Designing a minibinder for a Lachnospira HicB family protein

A binder at this site has to cover greasy side chains, spread over strands and a helix, while accommodating the charged residues and loop backbone around them. Burying nonpolar surface is generally rewarding, but any polar group buried along with it gives up water and needs a new partner.

The target is a predicted nuclease of the RNase H fold, HicB family, from Lachnospira, and this sequence may be one domain of it: MKSVDYYNDLPYKVRIIPNKTKDTFTVAYPELPEVISEGKTIEEALNKAKKAKYEWLSLAVKNGTKIVEPD

The starting design is a 91-residue minibinder: MITSEEVEELLDKYDLAYIIAQSENKVGIVNGFLEAIDYAIEEGIPVEKVAKGIIDFVKETIDASKLSPEKKEKFLKKYEEFKKEIEKLLQ

Modelled complex:
């Protein structure tokens, strides 16, 4: 069984989206669709997304949920 | 106007792609920045905040690396040249 750290280090695609109508940025992992965050700076949004990714992966490993791996 | 191709070329020119490639998840993040530059250009969104984001990310990556202080200083010098070139392209 693979660990959370194994999945956390994989090169999941990261999508950084400057919002056109708000002064904010969205960061998402398209291969981990539950993981999406927003922040006033890219740094803020990215840090939130990294934390959410780790938490989602931790729960998925604990519960035996299937985790998609990036190509 | 700055392009994602120019940013990628500058990362290679200053050996900063090497430092980033030491972690596979950081490669994914850099690709996200490159795509965000393309998106900002296509949508007519000011690219400066995206460019600042990648400048900060490269610095953070060097700072957090496990390189010796001598190697960190060498890469920080390369980082400063990279930053100057990015800022020049933003003018």
């Amino acid at each position: 069984m693979k660990s959370v750290d194994y999945y956390n280090d994989l090169p999941y695609k990261v999508r950084i989206i400057p919002n056109k109508t708000k002064d904010t940025f969205t960061v998402a992992y398209p291969e981990l669709p539950e993981v999406i965050s927003e922040g006033k700076t890219i740094e803020e949004a990215l840090n939130k997304a990294k934390k959410a990714k780790y938490e989602w992966l931790s729960l998925a490993v604990k519960n035996g949920t299937k985790i998609v791996e990036p190509d | 106007m700055i392009t994602s191709e120019e940013v990628e070329e500058l990362l290679d020119k200053y050996d900063l792609a090497y430092i980033i490639a030491q972690s596979e998840n950081k490669v994914g993040i850099v690709n996200g920045f490159l795509e965000a530059i393309d998106y900002a250009i296509e949508e007519g969104i000011p690219v400066e905040k995206v460019a600042k984001g990648i400048i900060d990310f490269v610095k953070e990556t060097i700072d957090a690396s496990k390189l010796s202080p001598e190697k960190k200083e060498k890469f920080l010098k390369k980082y400063e040249e990279f930053k100057k070139e990015i800022e020049k392209l933003l003018q």

Nothing here was measured in a laboratory; all structures and effects on binding are computed. Each round makes one or more swaps in the reference, the best design so far, and is compared with it. Swaps are always in the binder, and target residues are labelled as such.

Round 1. K49R changes a helix 4 lysine that forms a salt bridge with target D23 and rests on target F25. The computed effect is neutral, so the starting design remains the reference. Arginine keeps the salt bridge and hydrogen bonds to the backbone of target N19 and T24, but no longer rests on target F25. The gain and the loss may cancel.

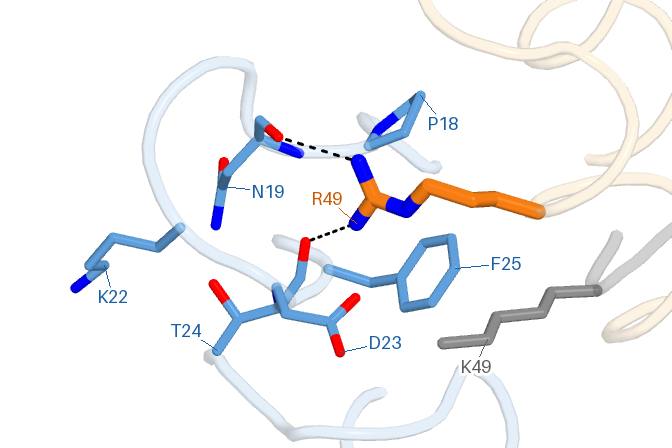
K49R near target N19, D23, T24 and F25, with the old side chain gray, the new one orange and target residues blue. These views use one predicted model apiece and draw its polar contacts as dashes; the text goes by what most predictions agree on, which may be fewer bonds.

Round 2. I45K alters a loop isoleucine lying against target P18 and K20. This is computed to be strongly unfavorable and is dropped. No reliable binding arrangement emerges. The swap probably both removes a nonpolar contact and brings a positive charge near the target's own lysine.

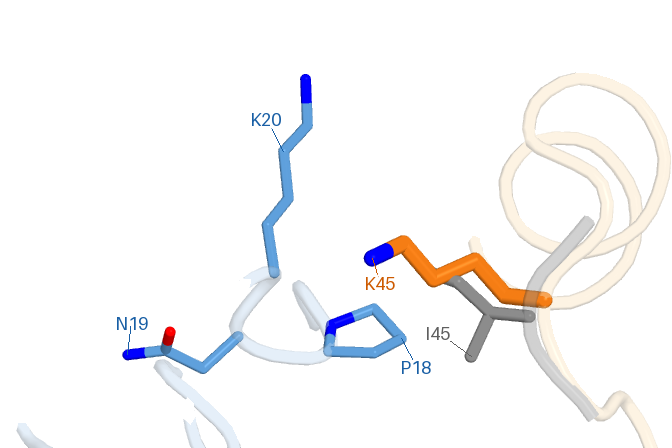
I45K beside target P18, N19 and K20.

Round 3. F33D+E43D changes two helix 3 residues: F33 sits on target I16 and I42, while the binder's E43 lies along target K20 and forms a salt bridge with it. The pair is computed to be highly unfavorable and is discarded. The complex cannot be modelled with confidence. A carboxylate between isoleucines should be costly, and a shorter acid may struggle to reach the lysine, but the two effects cannot be separated.

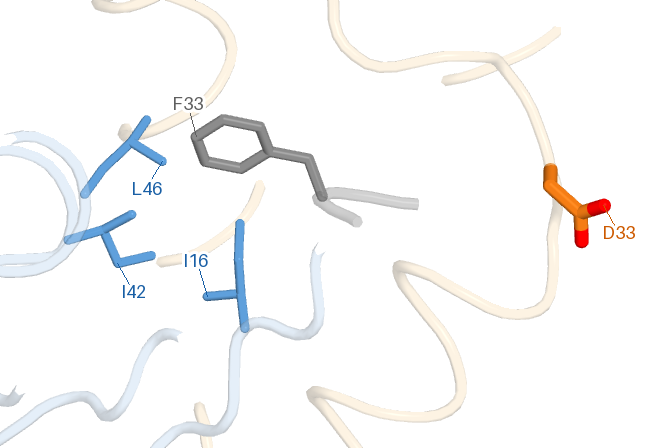
F33D with target I16, I42 and L46, the variant laid onto the earlier design's pose.

Round 4. V50K replaces a helix 4 valine in contact with target I42. A large unfavorable effect is computed, and the valine stays. The binder's placement becomes uncertain, plausibly because a long, charged side chain is hard to house against this nonpolar surface.

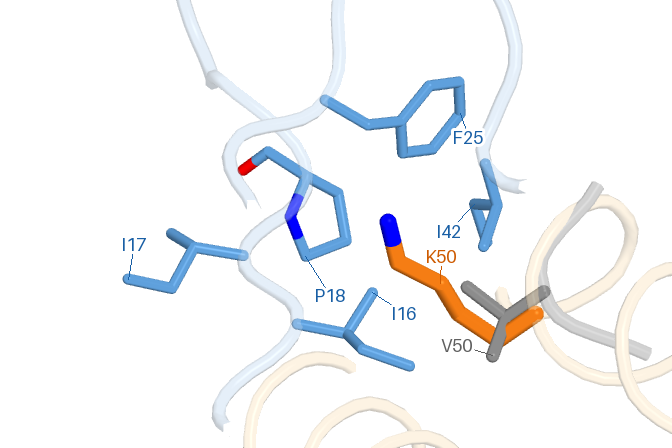
V50K among target I16, P18, F25 and I42, the variant laid onto the earlier design's pose.

Round 5. F33Y adds a hydroxyl to the ring that covers target I16 and I42. It is computed to make little difference and is not kept. Tyrosine covers the same isoleucines, which suggests that the ring does the work and the hydroxyl is merely tolerated.

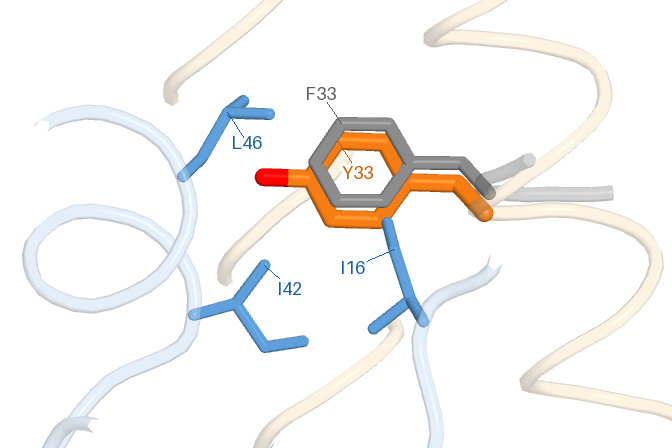
F33Y next to target I16, I42 and L46.

Round 6. A36H swaps a helix 3 alanine whose methyl group meets target I16. The result is computed to be very unfavorable, leaving the reference unchanged. The model offers no trustworthy complex. Where a methyl is enough to reach the target, a polar ring may well crowd the helix away from the strand.

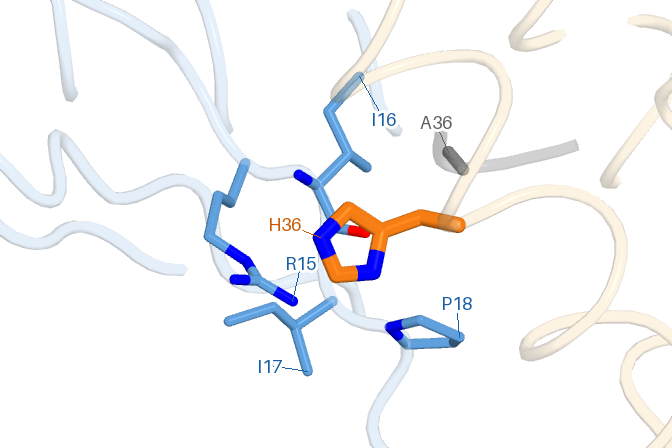
A36H alongside target R15, I16, I17 and P18.

Round 7. V27P changes a loop valine with no consistent target contact. The swap is computed to be favorable, and this design becomes the reference. Proline only grazes target P11, but the binder shifts on the target. Its E24 leaves target P11 and gains a salt bridge with target K50. Its K49 trades the salt bridge with target D23 for hydrogen bonds to the backbone of target N19 and K22, and its V50 leaves target I42. Proline restricts backbone rotation, so the benefit likely comes from a loop shape that seats the binder differently.

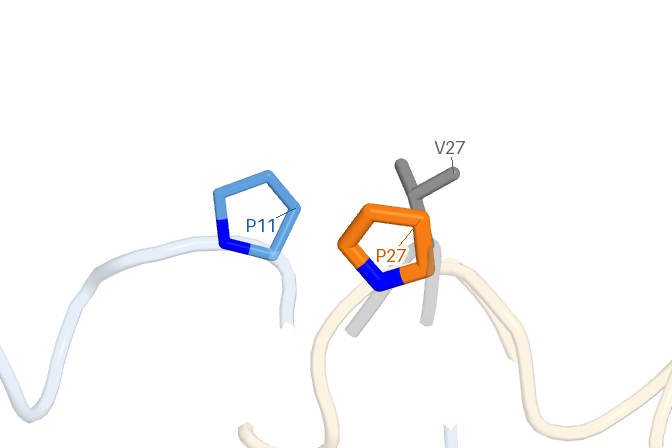
V27P near target P11.

Round 8. I29T modifies a helix 3 isoleucine that leans on target L46. Computed to be unfavorable, it is set aside. Threonine only brushes target V14, I16 and L46. Elsewhere the binder's F57 loses target I42, while K49 regains its salt bridge with target D23. A smaller, more polar side chain probably leaves this greasy patch underfilled.

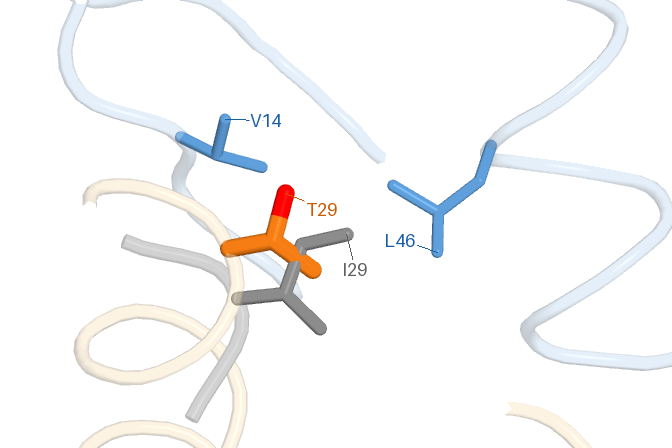
I29T with target V14 and L46.

Round 9. F57L+E60M acts on helix 4, where F57 spans target I42, E43 and L46, and E60 lies against the like-charged target E43. Together the swaps are computed to be strongly unfavorable, and neither is kept. Methionine still meets target E43, but leucine makes only a glancing contact with target L46. The binder's K49 gives up its hydrogen bonds to the backbone of target N19, K22 and T24 and pairs with target D23. Losing the ring's coverage may outweigh any relief of repulsion, though neither swap is tried alone.

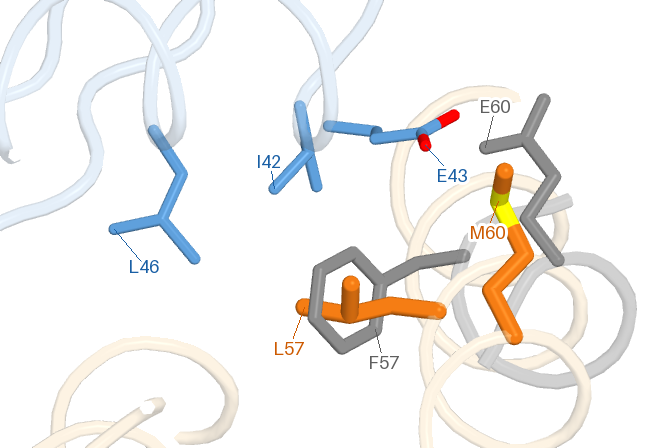
F57L+E60M facing target I42, E43 and L46.

Round 10. F33W+V50I enlarges F33, on target I16 and I42, and V50, which now rests on target P18. The computed effect is heavily unfavorable, so the reference stands. Tryptophan keeps both isoleucine contacts, and I50 reaches target F25 and I42 as well as P18. Yet K49 again exchanges its backbone hydrogen bonds for the salt bridge. The combined bulk may disturb the fit beside the target loop despite the added contacts.

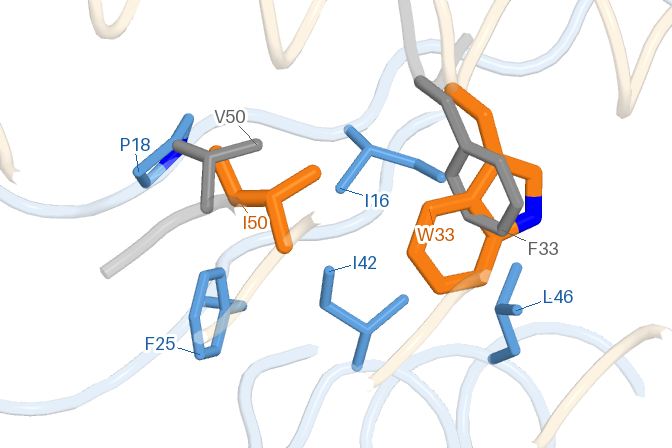
F33W+V50I with target I16, P18, F25, I42 and L46.

Round 11. A36Y returns to the alanine on target I16. Tyrosine is computed to be unfavorable here and is not adopted. It reaches target I16, P18, F25 and I42, and the binder moves. Polar links form from binder Q22, K49 and E60 to target K50, D23 and T41, respectively. However, binder F33 leaves target I16, Y39 leaves target I17, and E24 loses its salt bridge. As with histidine, the ring seems too large for the existing fit.

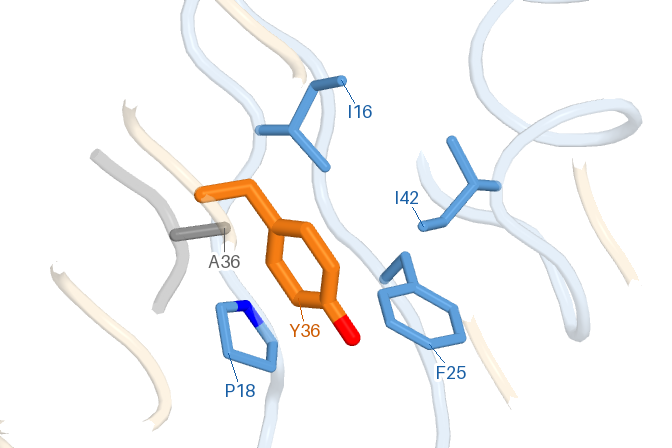
A36Y among target I16, P18, F25 and I42.

Round 12. I45M gives an unbranched side chain to the loop position against target P18 and K20. The swap is computed to be very unfavorable, and isoleucine is retained. Methionine touches the same residues, but K49 once more loses its backbone hydrogen bonds and pairs with target D23. Since both lysine and methionine fare badly, isoleucine's compact, branched shape may matter here, beyond being uncharged.

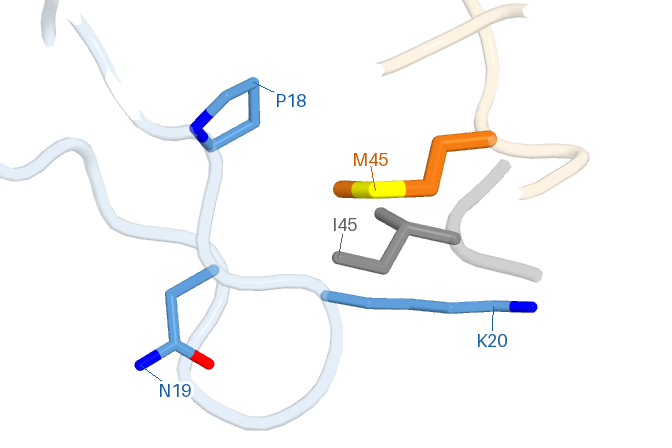
I45M beside target P18, N19 and K20.

Round 13. N25I replaces a loop asparagine that touched target D9 in the starting design but has no lasting target contact in the reference. An unfavorable effect is computed, and the swap is dropped. Isoleucine finds no stable partner either, so the contacts do not explain the result.

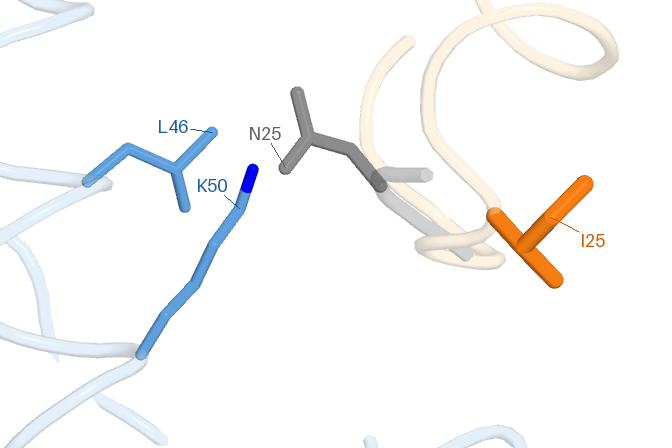
N25I with target L46 and K50.

Round 14. E35N removes a helix 3 charge that only skims target R15. The computed outcome is essentially unchanged, as is the reference. Asparagine skims the same arginine, suggesting that these opposite charges were contributing little.

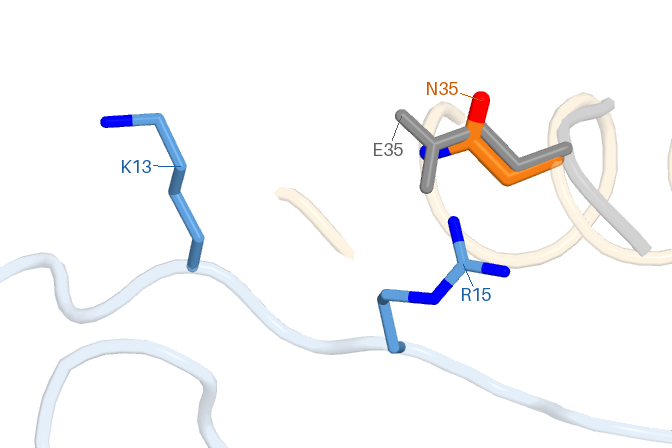
E35N near target K13 and R15.

Round 15. F33L+K49R changes the ring on target I16 and I42 together with the lysine that lies against target P18, D23 and F25 and hydrogen bonds to the backbone of target N19, K22 and T24. The combination is computed to be favorable and becomes the reference. Leucine keeps both isoleucine contacts. Arginine holds the backbone hydrogen bonds and the salt bridge with target D23 at once, whereas lysine tended to make one or the other. Its broad guanidinium group plausibly allows this. Still, K49R alone was neutral in the starting design and F33L is never tried alone, so the credit belongs to the pair.

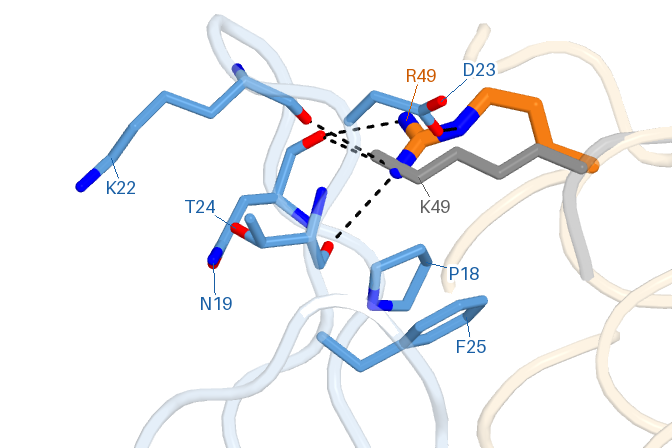
K49R with target P18, N19, K22, D23, T24 and F25.

Round 16. Q22L swaps a helix 2 glutamine that has no persistent target contact. It is computed to be neutral and is not carried forward. Leucine makes no regular contact either, so its nonpolar surface probably has nothing on the target to cover.

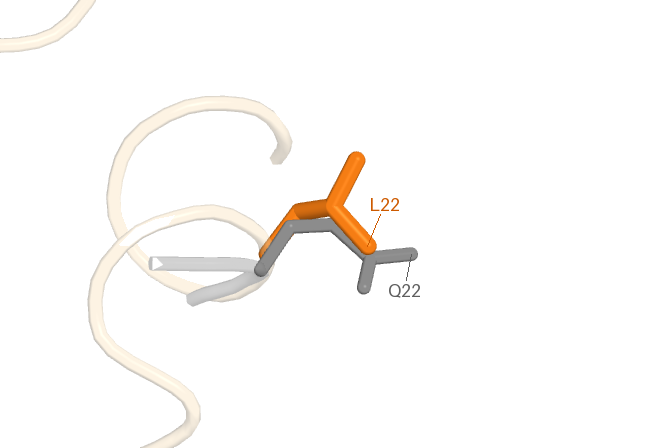
Q22L, with no target residue close enough to be drawn.

Round 17. G32A adds a methyl to a helix 3 glycine that scarcely reaches target V14 and I16. The addition is computed to be favorable, making this the reference. Alanine now sits properly against both residues. It likely fills a small gap, and its greater helix propensity may also steady the binder.

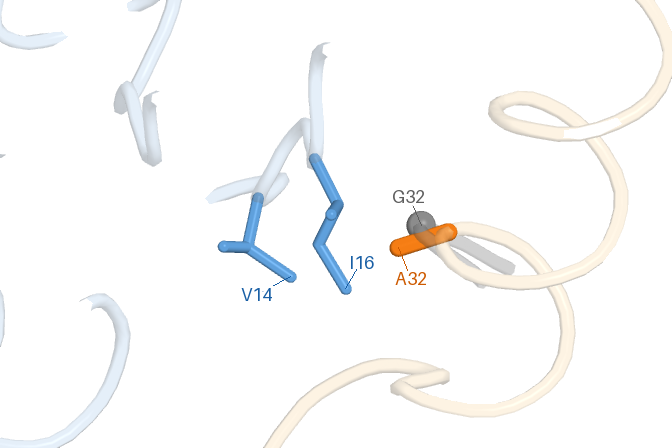
G32A against target V14 and I16.

Round 18. K26V replaces a loop lysine that hydrogen bonds to the backbone of target N8 but lies near the like-charged target K53. The computed effect is about even, and the lysine stays. Valine settles on target V14 and L46, while the binder's I29 loses target L46. New packing and reduced repulsion may simply offset the lost contacts.

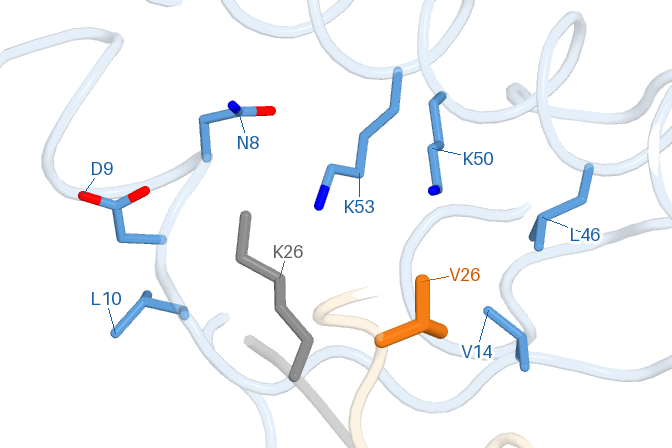
K26V with nearby target N8, V14, L46 and K53.

The best design overall is that of round 17, carrying V27P+G32A+F33L+K49R. It is computed to be far more favorable than the start, and its interface is predicted with confidence.

Final sequence: MITSEEVEELLDKYDLAYIIAQSENKPGIVNALLEAIDYAIEEGIPVERVAKGIIDFVKETIDASKLSPEKKEKFLKKYEEFKKEIEKLLQ

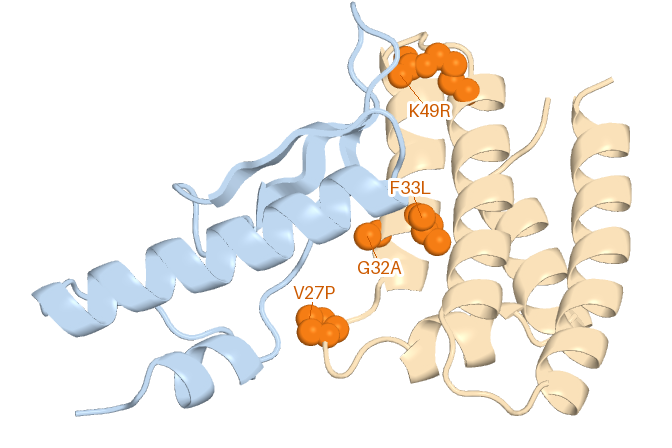
The whole final complex, with the target pale blue, the binder pale orange and side chains that differ from the start shown as orange spheres.

For this target, the predictions favor a closely fitted nonpolar core. Helix 3 presents small alanines at 32 and 36 to target I16, with A32 also meeting target V14. It places isoleucine at 29 on target L46, and leucine at 33 on target I16 and I42, where phenylalanine or tyrosine also fit the starting design. Binder Y39, I45 and V50 gather around target P18, and F57 spans target I42, E43 and L46.

At the rim, the favored design uses arginine at 49 to engage both target D23 and the surrounding loop backbone, and glutamates at 24 and 43 to pair with target K50 and K20. Proline at 27 appears to help through loop shape. The predictions argue against lysine at 45 or 50, methionine at 45, threonine at 29, isoleucine at 25 and rings at 36. From paired swaps only, they also caution against acid at 33, shrinking F57, and enlarging 33 and 50 together. Extra bulk is best reserved for real gaps, where it leaves neighboring contacts and the hydrogen bonds to the target loop intact.